Designing a minibinder against a YchJ-like protein

The surface this binder covers is an exposed strand of the target, with aromatic, aliphatic and charged side chains around it and loops to one side. The target is a YchJ-like middle NTF2-like domain-containing protein from Gammaproteobacteria, and the binder has 66 residues.

Target sequence: MTDSPCPCGSAKPLDQCCGLYLSGKTYPKTAESLMRSRYSAYVLGNLPYLRLTWHPDTRPELDMDDLNTQWTRLEIVRSKQGLKRSVVEFRAWFQDGDMERALHEISLFKLYKKRWVYVEPLAEWP

Starting binder: MKRQITFRIRIEPDPEDPDYVRVTVYEEDNEGNTQTFSFRVPKKEKKNFRDLAYSKAKKRIKELQQ

Structure prediction before any mutation:
Amino acid sequence: MTDSPCPCGSAKPLDQCCGLYLSGKTYPKTAESLMRSRYSAYVLGNLPYLRLTWHPDTRPELDMDDLNTQWTRLEIVRSKQGLKRSVVEFRAWFQDGDMERALHEISLFKLYKKRWVYVEPLAEWP
Amino acid sequence: MKRQITFRIRIEPDPEDPDYVRVTVYEEDNEGNTQTFSFRVPKKEKKNFRDLAYSKAKKRIKELQQ
């Protein structure tokens, strides 16, 4: 862990932001903080964290080839924090040759064994 | 102006075969042009559909930028 800027774009050092979650010191308390930490895990190639934070019913088999995207920034559009079900809409930007592309997703998160986990994309904002 | 393309995905059961999932990718550039394509994946492969959609989208863009 270093004091480099957190990849999630919070303007905090990594070790004071997503690094706390990636290291296991604590767990994200909201879907937005979980989303930010998962984005950082994609940037840093932290496959175990992505597996840990994925609902087992929807978790794919992941390998390092799935983590070769050059993510450049995360944009949180909006979030809706519920007690057991939460939703985050975001754009995750990456460089693809000489153009910039974004994954635009509305993501469903649920409490699973008292921790927030990613489930799946939703077609529309609830 | 820098060229930007966003994409969204929809994941649903394949309408023709219950052992497959259909992934639909919607692309939009910063001039409002839209493009849509889809593919199906066997459920048993347990692939990350987001990463697979992205990989196919990258392929399509490279093929168009000749």
């Amino acid at each position: 862990m270093t004091d480099s800027p957190c990849p999630c774009g919070s303007a905090k050092p990594l070790d004071q932001c997503c690094g706390l979650y990636l290291s296991g010191k604590t767990y994200p308390k909201t879907a937005e903080s979980l989303m930010r930490s998962r984005y950082s895990a994609y940037v840093l190639g932290n496959l175990p964290y992505l597996r840990l934070t994925w609902h087992p019913d929807t978790r794919p088999e992941l390998d390092m080839d799935d983590l070769n995207t050059q993510w450049t920034r995360l944009e949180i559009v909006r979030s809706k924090q519920g007690l057991k079900r939460s939703v985050v809409e975001f754009r995750a930007w990456f460089q693809d040759g000489d153009m910039e592309r974004a994954l635009h997703e509305i993501s469903l998160f649920k409490l699973y064994k008292k921790r927030w986990v990613y489930v799946e994309p939703l077609a529309e904002w609830p | 102006m820098k060229r930007q393309i966003t994409f969204r995905i929809r994941i649903e059961p394949d309408p023709e075969d219950p052992d497959y999932v259909r992934v639909t990718v919607y692309e939009e550039d910063n001039e409002g042009n839209t493009q849509t394509f889809s593919f199906r994946v066997p459920k048993k492969e347990k692939k990350n559909f987001r990463d697979l959609a992205y990989s196919k989208a990258k392929k399509r863009i490279k093929e168009l930028q000749q």

At the start, the binder's first strand forms backbone hydrogen bonds with target E100, A102 and H104, while its helix reaches target F94, D96 and L103. All structures and shifts in binding described here come from computation, not from experiment. Each variant is built on and compared with the reference, the best design up to that point.

1. What does R50K do in the binder's helix? It scores about level with the reference and is not kept. Arginine forms hydrogen bonds with target Y42 and Y118 and a salt bridge with E105, and touches L103, but also sits near the like-charged R38. Lysine finds no lasting partner, which suggests that arginine's network brings little net benefit.

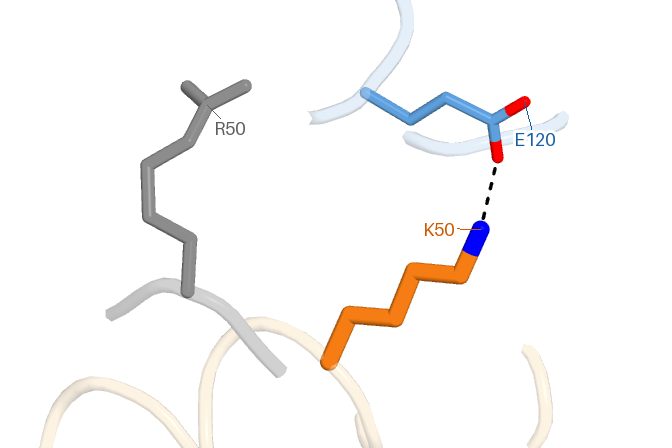
R50K near target E120, with the old binder laid onto the new pose; in close-ups the old side chain is gray, the new one orange and target residues blue. Here and below, any dashes link polar atoms that lie close in one sampled model; the discussion ignores those that don't recur across predictions.

2. How does N48S fare in the loop before the helix? Predicted binding is essentially unchanged, so asparagine stays. It rests against target P60 and L62, whereas the smaller serine reaches only P60. Binder K46 picks up contact with target E61, perhaps offsetting the loss.

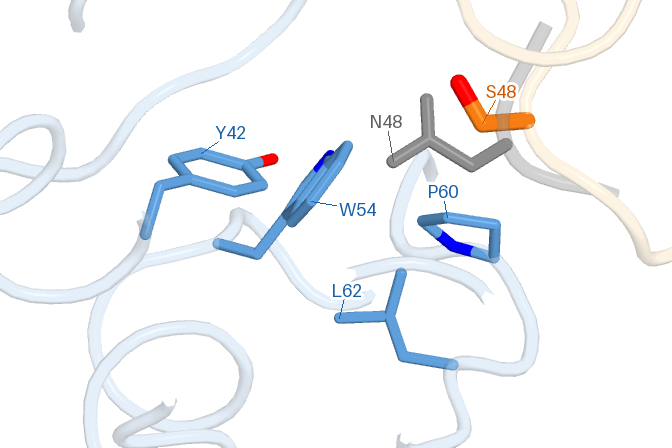
N48S with target Y42, W54, P60 and L62.

3. What happens with R3K, just ahead of the first strand? This variant is predicted to bind worse and is dropped. Arginine lies against target M99, and its backbone hydrogen-bonds to that of E100. With lysine, the complex cannot be modelled reliably, so positive charge alone seems not to be enough.

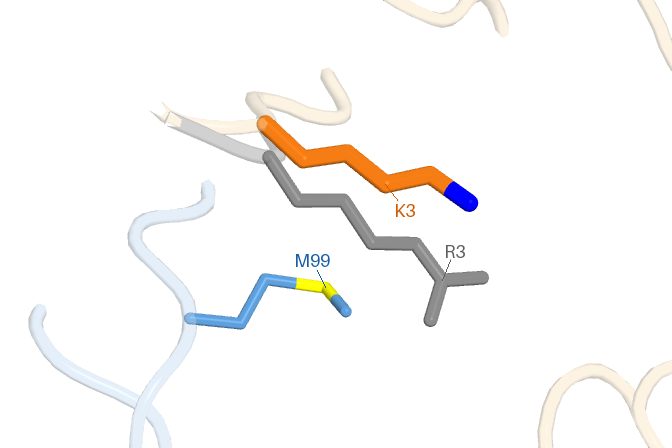
R3K beside target M99.

4. And R3A, at the same position? It too scores below the reference, again without a dependable placement. Alanine could in principle make the backbone bond to target E100, but is too short to cover M99 as arginine does. Together, the two variants suggest that the arginine side chain itself helps seat this end of the strand.

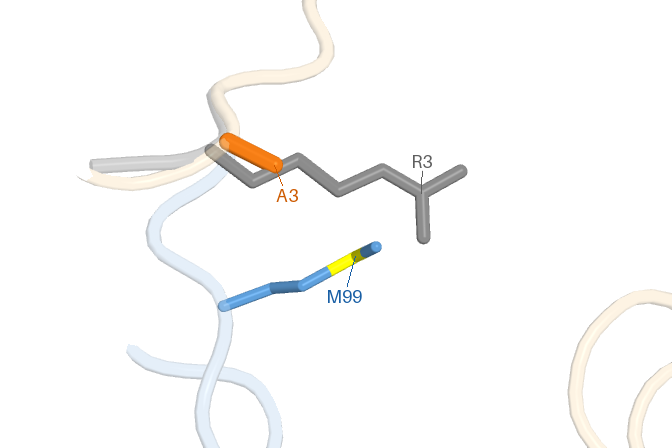
R3A beside target M99.

5. What comes of I61H, late in the helix? The change is computed to be favorable, and the variant becomes the reference. Isoleucine only grazes target M99 and R101, and histidine makes no persistent contact with the target. Binder Y54 does gain contact with target D96, so the benefit may be indirect; the contacts at position 61 do not explain it.

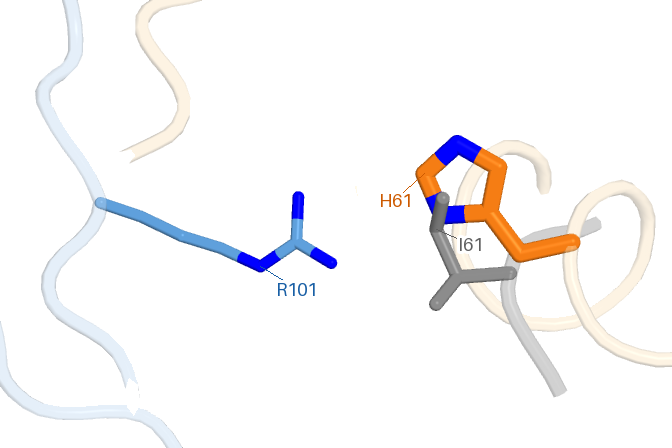
I61H near target R101, with the old binder laid onto the new pose.

6. How does F7V+R50Y compare? It scores far below the reference and is set aside. Binder F7, in the middle of the paired strand, nestles against target F94, A102 and L103, and valine offers much less hydrophobic surface. Tyrosine at 50 cannot replace the salt bridge to target E105. No reliable arrangement emerges, and this variant alone cannot divide the blame.

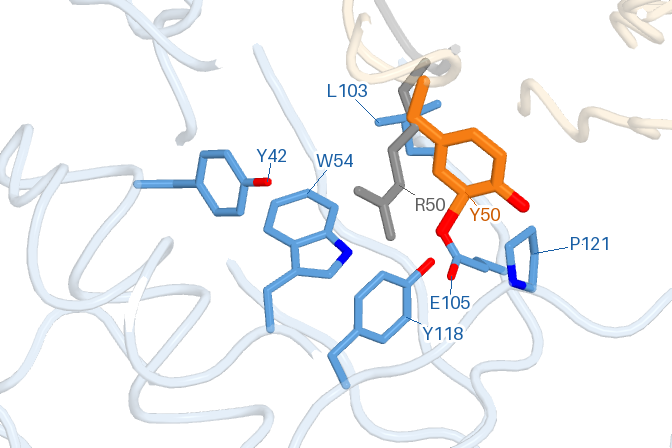
R50Y with target Y42, W54, L103, E105, Y118 and P121.

7. What is the effect of I9M, further along the first strand? The prediction hardly moves, and the reference stands. Isoleucine touches target P121, while the more flexible methionine only brushes L103 and E105. Binder R8 also loses its hydrogen bond to the backbone of target A123. Neither lost contact appears essential.

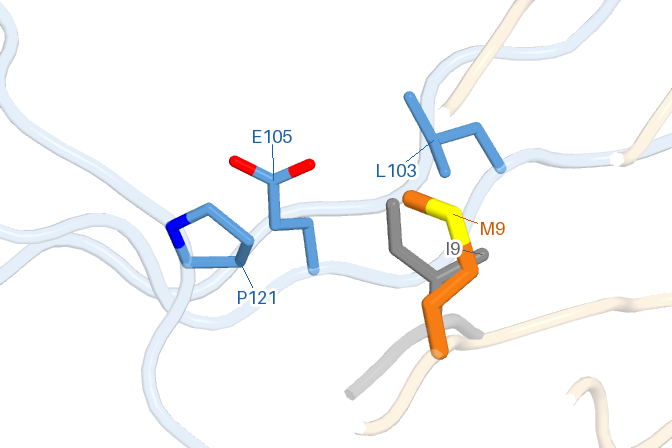
I9M with target L103, E105 and P121.

8. Where does R8K, next door, leave the design? It scores about the same and is not adopted. Both long side chains lie against target H104, but only arginine hydrogen-bonds to the backbone of A123. As with I9M, that bond goes at no evident cost.

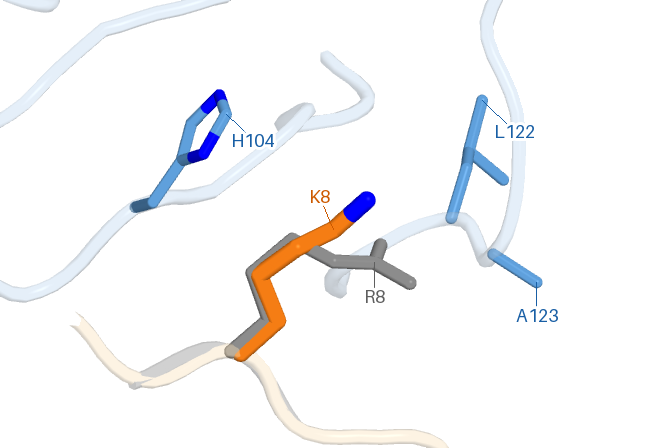
R8K with target H104, L122 and A123.

9. What about F7E? Glutamate here is computed to be unfavorable, so phenylalanine remains. The backbone bonds to target A102 and H104 survive, and a salt bridge forms with R101, but the side-chain packing against F94, A102 and L103 disappears. The new ion pair apparently cannot repay the loss of a ring on this hydrophobic patch.

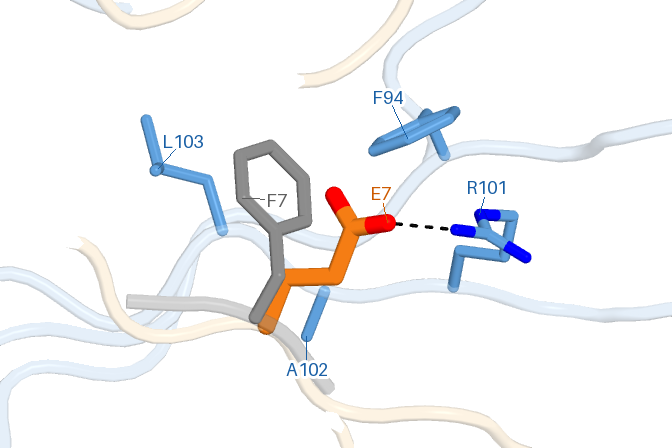
F7E with target F94, R101, A102 and L103.

10. How does R50Y behave by itself? It is predicted to bind worse and is not kept. Tyrosine touches target Y42, L103 and Y118 and hydrogen-bonds to Y42, giving up arginine's bonds to E105 and Y118. Further along, binder Y54 leaves target D96 and R101 for T69, and binder H61 meets target M99. Since lysine loses the salt bridge harmlessly, the likelier problem is a rigid ring shifting the helix. The drop is smaller than with F7V+R50Y, suggesting that F7V adds damage of its own.

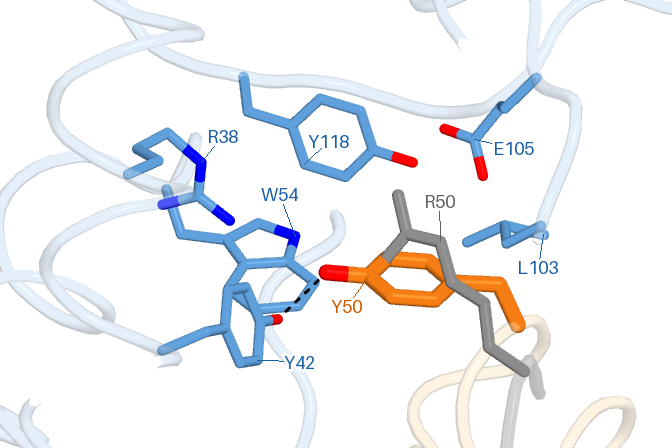
R50Y with target R38, Y42, W54, L103, E105 and Y118.

11. What does I5T+R8A do to the first strand? The pair is computed to be strongly unfavorable and is discarded. Binder I5 lies against target M99 and R101, with backbone bonds to E100 and A102, and threonine is smaller and more polar. Alanine removes the long side chain that covers target H104. The binder's position becomes uncertain, and either change could be responsible.

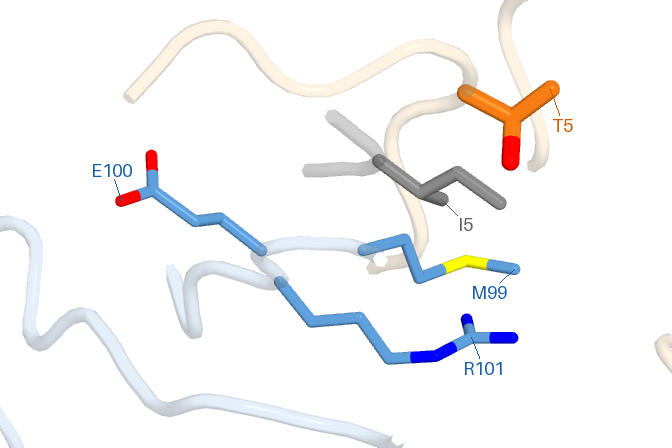
I5T with target M99, E100 and R101, the variant laid onto the earlier design's pose.

12. How does F7K+N48Q turn out? Predicted binding is far worse, and neither change is kept. Lysine brings a charge to the hydrophobic patch around target F94 and L103, while glutamine lengthens the side chain beside target P60 and L62. The model gives no trustworthy complex. F7E makes the lost ring a plausible cause, but N48Q is not tested alone.

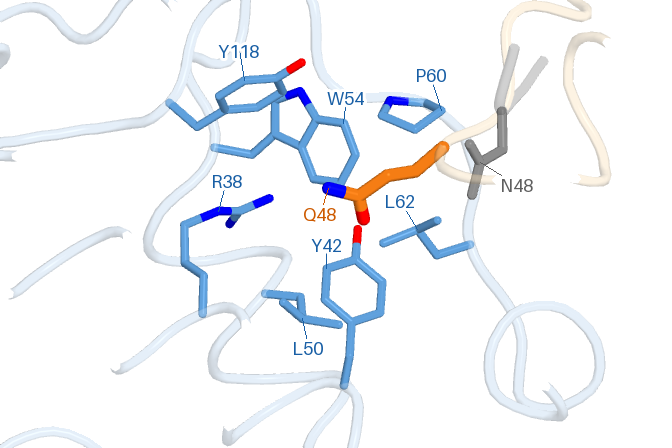
N48Q with target R38, Y42, L50, W54, P60, L62 and Y118, the variant laid onto the earlier design's pose.

13. What does N48V bring to the loop? It scores level with the reference, which stays in place. Valine merely skims target P60 and loses L62. Binder R50 also lets go of target E105 and Y118, and binder Y54 of target D96. With serine neutral as well, position 48 seems to tolerate small side chains, polar or not.

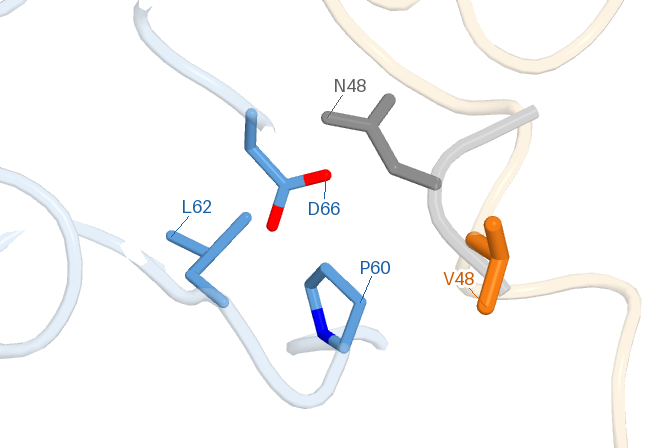
N48V with target P60, L62 and D66.

14. What is the result of T6I+R50A? This variant is predicted to bind better, and both changes carry forward. In the strand, threonine touches target A102, whereas isoleucine meets the rings of W93 and H104, a natural setting for a hydrophobic side chain that favors strands. In the helix, alanine keeps contact with target L103 and gives up E105 and Y118. Neither change is isolated, but the arginine network is evidently dispensable.

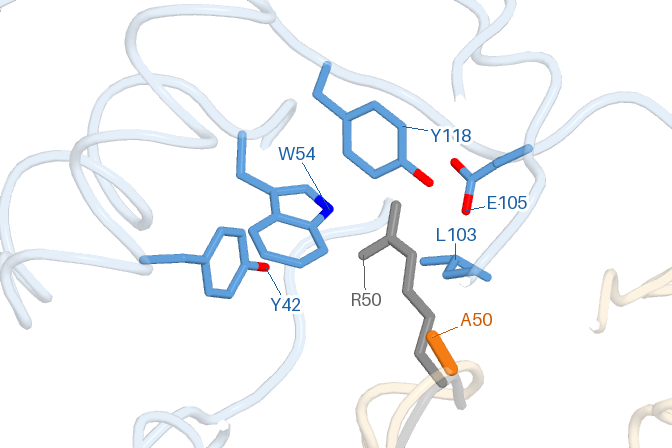
R50A with target Y42, W54, L103, E105 and Y118.

15. How does Y54E, a turn along the helix, compare? It scores above the reference and takes its place. Tyrosine touches target F94, D96 and R101 and hydrogen-bonds to D96. Glutamate keeps contact with F94 and turns to T69, touching it and forming a hydrogen bond. A slimmer, flexible side chain may suit this partly polar spot, and its charge may complement the nearby target R101.

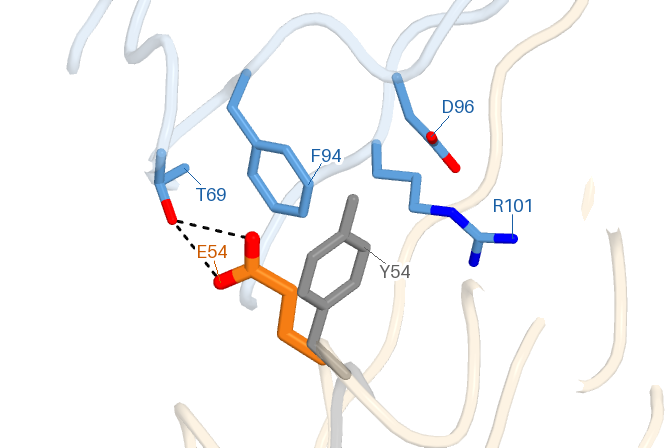
Y54E with target T69, F94, D96 and R101.

16. What follows from K47H+A57R? The combination is computed to be favorable and becomes the reference. In the loop, lysine only grazes target P60, and histidine makes similarly light contact with W54, T58 and P60. In the helix, alanine scarcely reaches target R101, whereas arginine lies along it despite their like charges and forms a salt bridge with D96.

Elsewhere, binder R10 gains a salt bridge with target E124, and binder K46 trades its backbone bond with target E61 for contacts with P56 and D57. Binder N48 loses target P60, and binder E54 loses its bond to target T69. The D96 bridge is an appealing explanation, but the gain belongs to the pair.

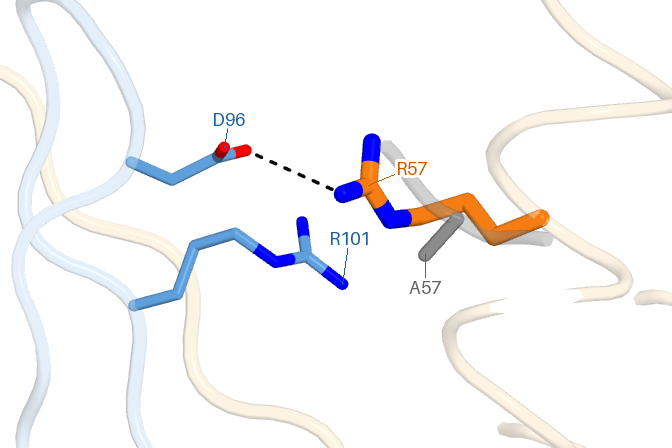
A57R with target D96 and R101.

17. What does K58I do at the next helix position? It scores far below the reference and is rejected. Neither residue holds a stable contact with the target, although binder I6 loses target A102 and binder R10 loses its bridge to target E124. These distant losses do not clearly explain so large a drop. Lysine may help through its charge near target D96, or by keeping an exposed part of the helix polar.

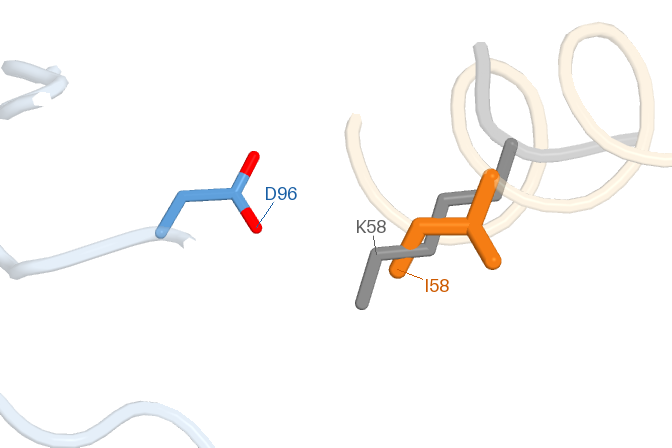
K58I near target D96.

The best design overall is variant 16, which carries T6I+K47H+R50A+Y54E+A57R+I61H. It is predicted to bind far better than the starting binder, and its interface is modelled with confidence.

Final binder: MKRQIIFRIRIEPDPEDPDYVRVTVYEEDNEGNTQTFSFRVPKKEKHNFADLAESKRKKRHKELQQ

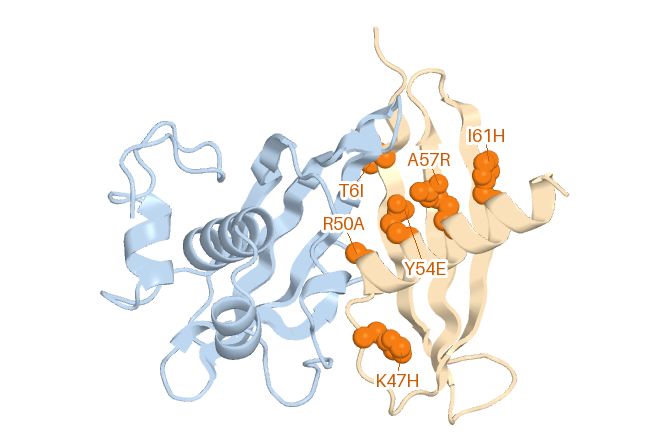
The whole final complex, with the target pale blue, the binder pale orange and side chains that differ from the start as orange spheres.

What, then, does this target want from a binder? The predictions favor a strand paired with target E100, A102 and H104 through binder positions 3, 5 and 7. They favor arginine at 3 against target M99 and phenylalanine at 7 against target F94 and L103. Isoleucines at 5 and 6 supply hydrophobic packing in the best design, though neither is tested alone. Positions 8, 9 and 48 accept modest substitutions without a computed gain.

On the helix, the favored design has a small alanine at 50 against target L103, with glutamate at 54 and arginine at 57 forming salt bridges to target R101 and D96, respectively. The changes at 50 and 57 are supported only as parts of pairs. The predictions also prefer lysine at 58 and histidine at 61 to isoleucine, even without direct contacts. They argue against lysine or alanine at 3, tyrosine at 50, and trading the ring at 7 for a charge, even one that makes a salt bridge.